# Substitutions in a minibinder against a DUF5615 family PIN-like protein

A glutamate on an exposed strand marks this site on the target, a DUF5615 family PIN-like protein from Hyphomicrobiales, offering a binder both backbone hydrogen bonds and a negative charge.

Target sequence: MRVLVDAQLPPRLAHRLKELGHDATHVFEPGLATAKDDVIWEQALVRRAALITKDRDFVTLRVAKQSGPQIIWLRLGNCDTNSLIDRITGSLDLVIAAVDRGEGVIEVIPQ

Starting binder, 71 residues: QNSSSSVVESLDGGFYVRSRSPRERLEDAWEYVRRKLRDYRRRGRGSRRELRRMLRYHRLLRRNLRILMAQ

Modelled complex:
Amino acid sequence: MRVLVDAQLPPRLAHRLKELGHDATHVFEPGLATAKDDVIWEQALVRRAALITKDRDFVTLRVAKQSGPQIIWLRLGNCDTNSLIDRITGSLDLVIAAVDRGEGVIEVIPQ
Amino acid sequence: QNSSSSVVESLDGGFYVRSRSPRERLEDAWEYVRRKLRDYRRRGRGSRRELRRMLRYHRLLRRNLRILMAQ
């Protein structure tokens, strides 16, 4: 799975996904930490990567355009970085299955 | 088959992965943008850039809902 991890999410998420064998890049790595949403969107398209984000504005744009990168939308409460990473990796098979089905928005919600 | 309103199971203590139909996604996004615009109007504050962005999304969503409902 190829993914671009948004600035609001910790770089350790991208590192953990790399350890699990995925092509994961955090936006800090190519120097896009302060890039506008349009630039992040275009980078996800150019890379053919799904965009992992907490930001509902990316989801809204994806739906409004009816096109663009697949959005992995993390609907998380307040949780620490380790808890976040463990929970995402625990659900990763379901996320991958949804990406492979070609779903435009993959919504990840807490139990 | 690419969409579902049902919650997909995850491992214990984890997250659900939820899929929604294209119609459900359009309706959810439409309501979200309407709330944002209502909040900007009621409170008389917010950035002009964000307001313009929400107005653009509102137009796109309205168009796509009209297309969907014409089917």

That glutamate, target E107, pairs with R18 in the binder's second strand, while two binder helices rest against target T60, V63 and A64. All structures and outcomes here are inferred from computer predictions rather than measured. Residues belong to the binder unless marked as the target's.

## A29->D / R49->E

What do two acidic substitutions in the helices do?

Result: The mutant is expected to reduce affinity and is dropped. A29 touches target V63; aspartate adds a salt bridge to target R56 and a hydrogen bond to target T60, but Y32 loses its packing there. E49 ends a like-charge pairing with target K36. Burying aspartate may cost more than its bonds repay.

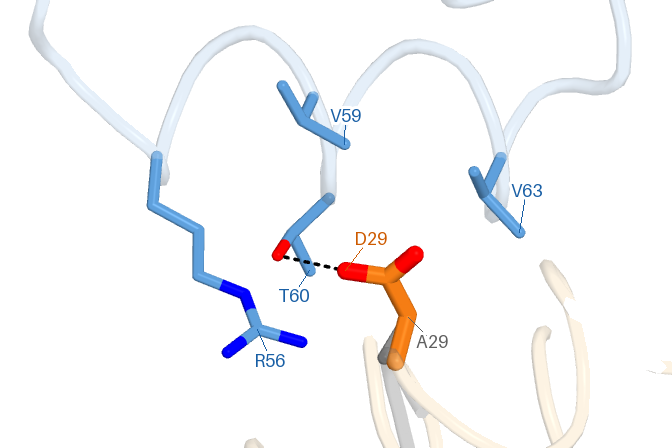
A29->D, with the old side chain gray, the new one orange, and target R56, T60 and V63 blue. Throughout, dashed lines are the polar contacts of just the one model drawn; the discussion ignores those that don't recur across predictions.

## L11->V / G13->S

Does altering the first strand and its loop matter?

Result: Predicted affinity hardly moves, so the starting design stays. V11 only grazes target Q111, and position 13 trades a similar touch for a backbone hydrogen bond with target R87.

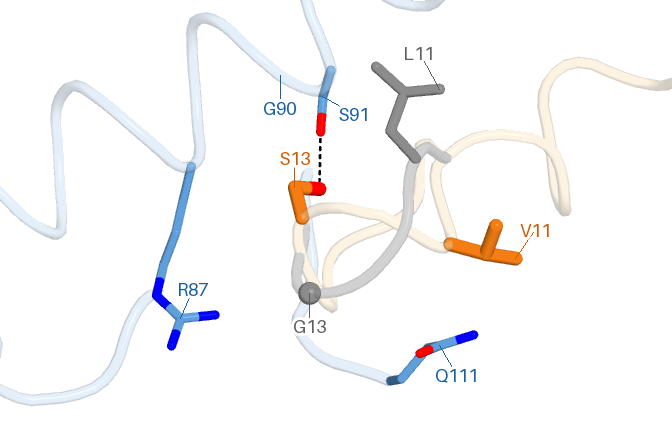
G13->S and L11->V near target R87, S91 and Q111.

## S19->V / R25->Q

What follows from replacing two partners of target glutamates?

Result: The modelled interface improves, making this the best design so far. V19 exchanges a hydrogen bond to target E103 for packing against target E103 and I106. Q25 keeps target V63 but loses target V105 and the salt bridge to target E107. K36 replaces R53 opposite target D57. Nonpolar packing may help, though neither substitution is tested alone.

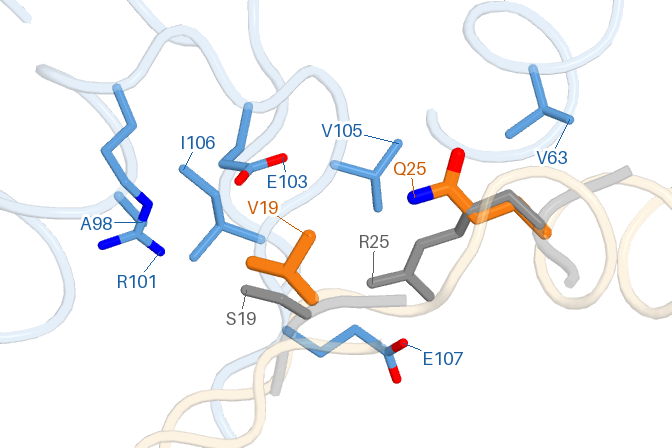
R25->Q and S19->V with target V63, E103, I106 and E107.

## F15->I / V33->E / R53->N / L60->Y

How do substitutions across the second strand and both helices fare?

Result: They are predicted to be very harmful and are discarded. I15 retains target R87 and P110 but loses phenylalanine's contacts with target L84, I88, V108 and I109. E33 approaches the like-charged target D57, Y60 adds target K65, and position 53 still lacks a partner. Repulsion and lost strand packing are both plausible causes.

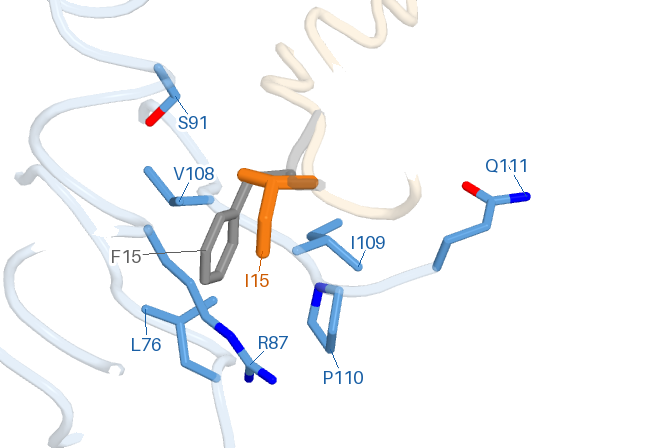
F15->I among target R87, V108, I109 and P110.

## L11->A / Y57->I

What happens when two side chains shrink?

Result: This pair is expected to enhance affinity and is carried forward. A11 settles against target S91, where leucine had no stable contact. I57 keeps target L61 while releasing target A64, and E9 takes over from V8 at target L94. The smaller residues may allow a closer fit.

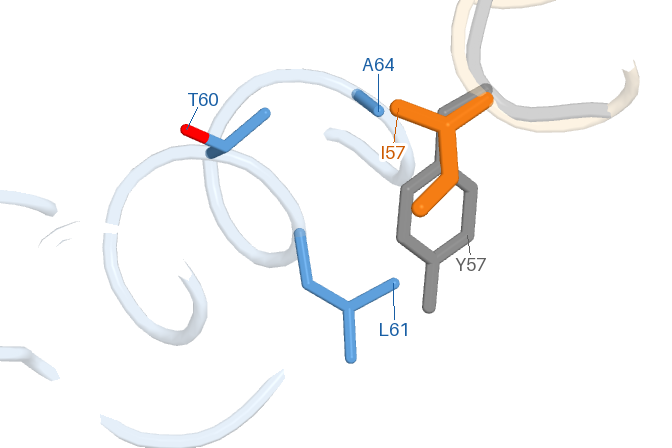
Y57->I beside target T60, L61 and A64.

## E9->L / L60->S

What if one position gains a leucine and another loses one?

Result: The exchange is predicted to be harmless, but brings no gain and is not kept. L9 loses glutamate's contact with target L94, while S60 replaces packing against target A64 with a hydrogen bond to its backbone.

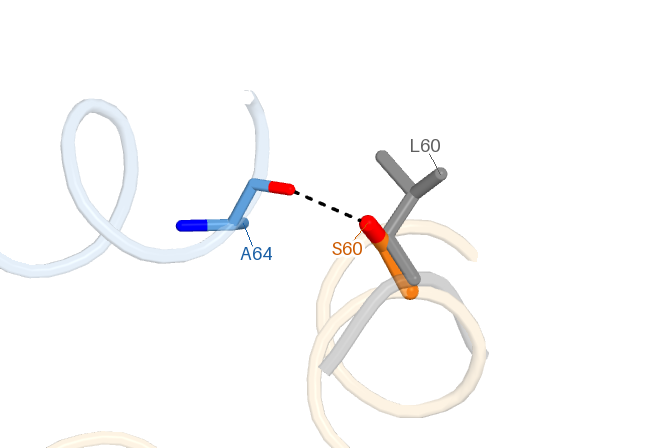
L60->S next to target A64.

## Q25->L / L61->Y

How do leucine and tyrosine suit the surface around target V63?

Result: The modelled interface deteriorates sharply, and the best design so far stands. L25 adds target V105, but Y61 merely brushes target A64, whereas leucine sat against target V63 and A64. The ring probably fits this patch poorly.

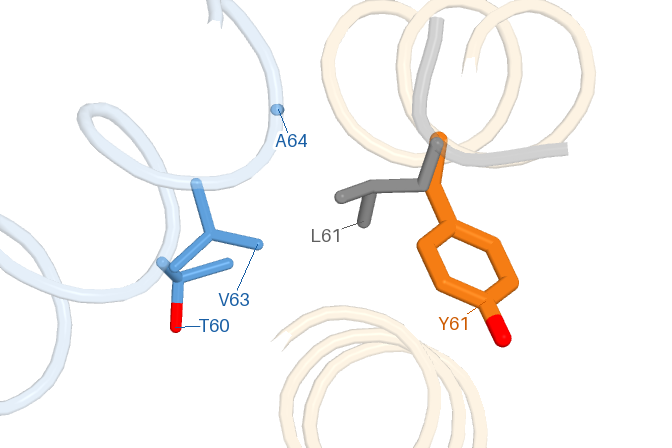
L61->Y with target T60, V63 and A64.

## S10->K / D12->A / F15->V / Y32->H

What comes of three strand substitutions and a helix histidine?

Result: The combination is predicted to be helpful and becomes the best design so far. A12 rests on target G90, which aspartate only skimmed. V15 gives up target L76 and P110 but, unlike the earlier I15, holds target V108 and I109. H32 preserves tyrosine's contacts, and K10 remains peripheral. V17 also gains target V95. No single substitution can be credited.

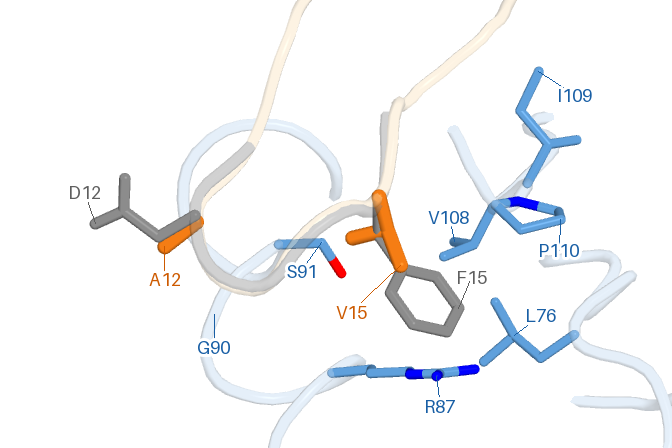
F15->V and D12->A with target R87, G90, V108 and I109.

## R20->Y / H32->Q

What does adding one ring and removing another do?

Result: Expected affinity falls, so neither is kept. Y20 removes a positive charge near target R75 and leans on target E107. Q32, however, loses histidine's packing against target T60 and its hydrogen bond to target D57, which may outweigh that relief.

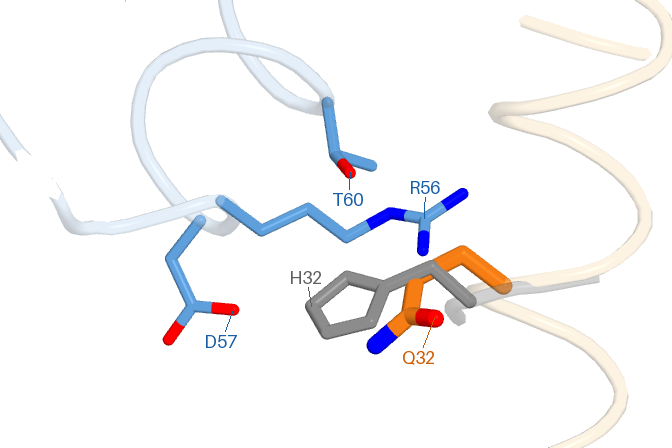
H32->Q facing target R56, D57 and T60.

## G13->E / V19->W / D28->Q / L61->Q

How does a tryptophan fare alongside three polar replacements?

Result: The mutant is expected to reduce affinity greatly and is set aside. W19 extends to target A98 and R101, E13 meets target D86 and R87, and Q28 stays marginal. Q61 loses leucine's packing against target V63 and A64, a loss that the added contacts may fail to offset.

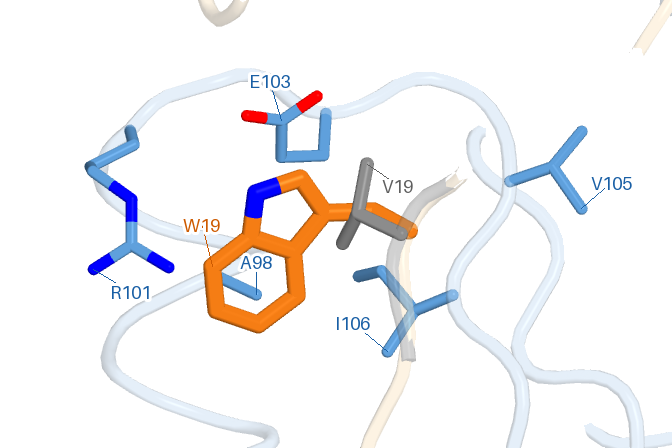
V19->W near target A98, R101 and E103.

## G14->H / V17->R / K36->Y / I57->H

What follows when a strand valine becomes arginine and three rings arrive?

Result: The modelled interface deteriorates severely, and the mutant is dropped. It cannot be placed reliably, so its contacts are unknown. V17 had nestled against target L94 and V95, a nonpolar surface unlikely to welcome a charge, and tyrosine cannot reproduce K36's salt bridge to target D57.

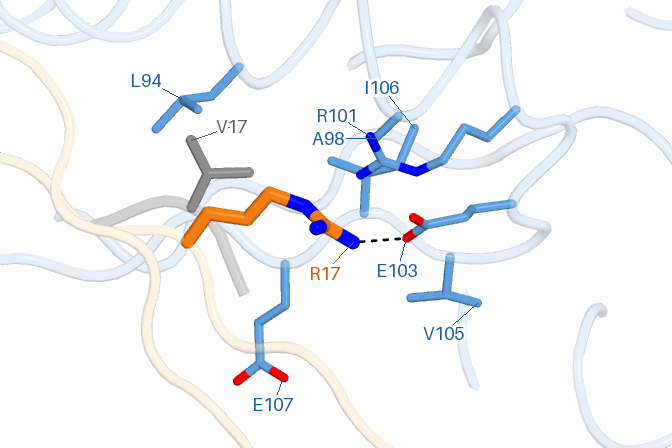
V17->R with target L94, A98 and I106.

## K10->L / R18->H / V19->P / L61->K

What is the effect of a set that puts proline in the second strand?

Result: It is predicted to be highly harmful and is not adopted. With no dependable binding geometry, any explanation is tentative. Proline may distort the strand, histidine probably weakens R18's salt bridge to target E107, and lysine brings charge where leucine covered target V63 and A64.

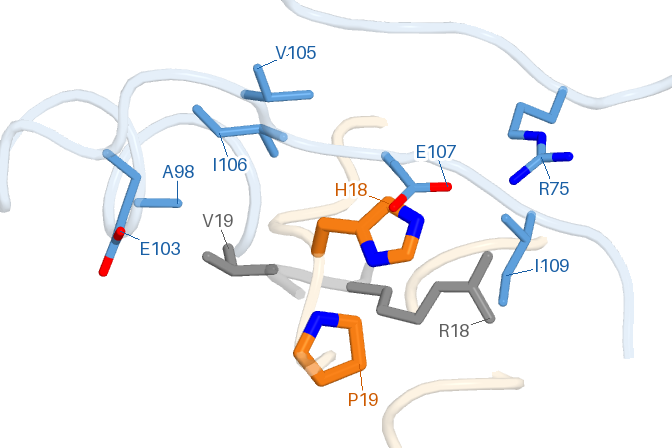
R18->H and V19->P, laid onto the earlier design's pose, near target E103, E107 and I109.

## V8->T / M54->W

Do two positions without stable target contacts matter?

Result: Expected affinity is about the same, and neither substitution is retained. T8 stays unengaged, while W54 reaches target D57 and T60 without evident benefit.

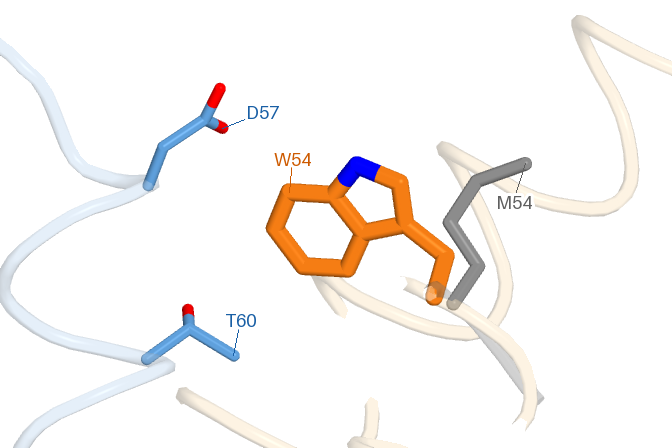
M54->W beside target D57 and T60.

## Y16->F / K36->Q

What does removing a hydroxyl and a charge do?

Result: The modelled interface holds level, leaving the best design so far in place. F16 maintains tyrosine's contacts with target I109 and Q111, suggesting the hydroxyl is dispensable. Q36 meets target D57 through a hydrogen bond instead of a salt bridge.

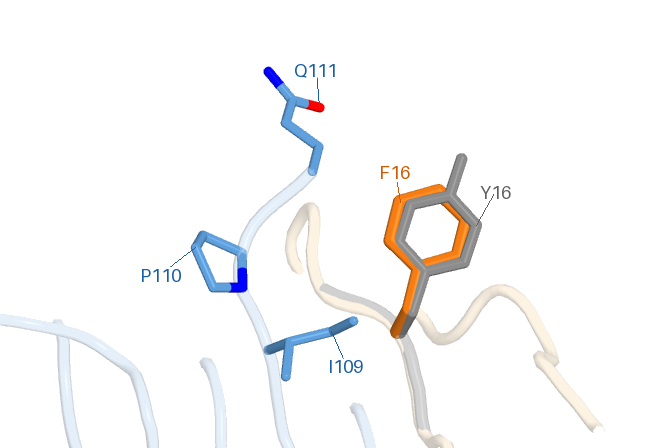
Y16->F along target I109, P110 and Q111.

## E9->L / G14->H / R35->Y / N64->V

How does a less charged set of side chains perform?

Result: This set is predicted to be harmful and is left behind. L9 keeps target L94, H14 adds packing against target Q111, and Y35 removes a like charge near target R56. V64 cannot make asparagine's hydrogen bonds to the backbone of target V63 and A64, a plausible source of the decline.

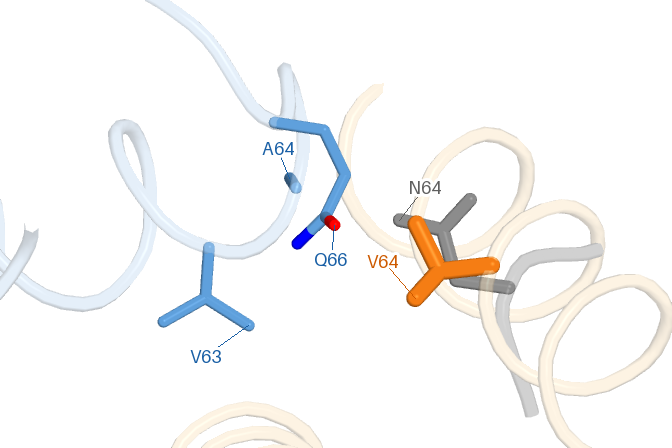
N64->V with target V63, A64 and Q66.

## G13->A / R18->Q / H32->P / L61->H

What happens when proline enters the first helix with three other substitutions?

Result: Predicted affinity drops steeply, and the mutant is discarded. P32 loses target D57 and T60 and may bend the helix. Q18 keeps its backbone pairing with target E107 but loses the salt bridge. A13 moves onto target R87, and H61 still touches target V63 and A64, though with a more polar side chain.

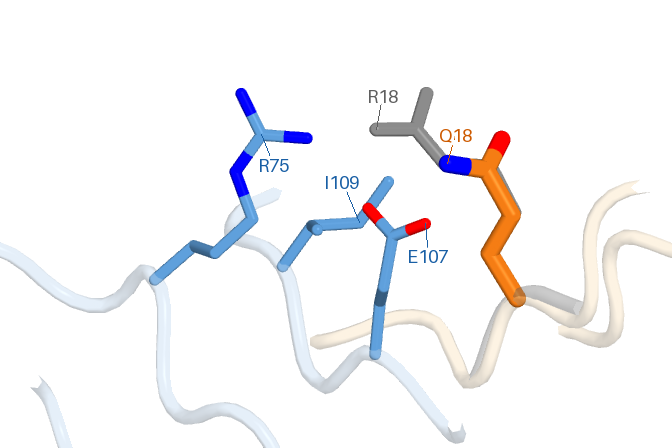
R18->Q among target R75, E107 and I109.

## What this target wants from a binder

The overall best design combines S10->K / L11->A / D12->A / F15->V / S19->V / R25->Q / Y32->H / Y57->I and is predicted to bind far better than the start.

Final sequence: QNSSSSVVEKAAGGVYVRVRSPREQLEDAWEHVRRKLRDYRRRGRGSRRELRRMLRIHRLLRRNLRILMAQ

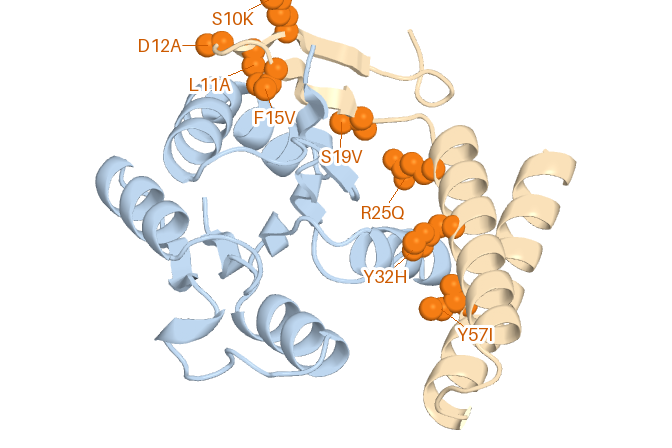
The final complex, with the target pale blue, the binder pale orange and side chains that differ from the start as orange spheres.

The predictions favor backbone pairing of G14, Y16 and R18 with target Q111, I109 and E107, with arginine adding a salt bridge and either tyrosine or phenylalanine at 16. Around these they favor compact nonpolar residues: alanines at 11 and 12, and valines at 15, 17 and 19.

In the helices, they favor a hydrogen-bonding ring at 32 against target D57 and T60, with L61 covering target V63 and A64 and N64 bonding to their backbone. Every mutant replacing binder L61 fares far worse in the models, although each carries other substitutions.

They disfavor mutants with proline in the paired strand or first helix, acids at 29 or 33, or arginine at 17. Extra contacts from bulky side chains do not by themselves raise predicted affinity.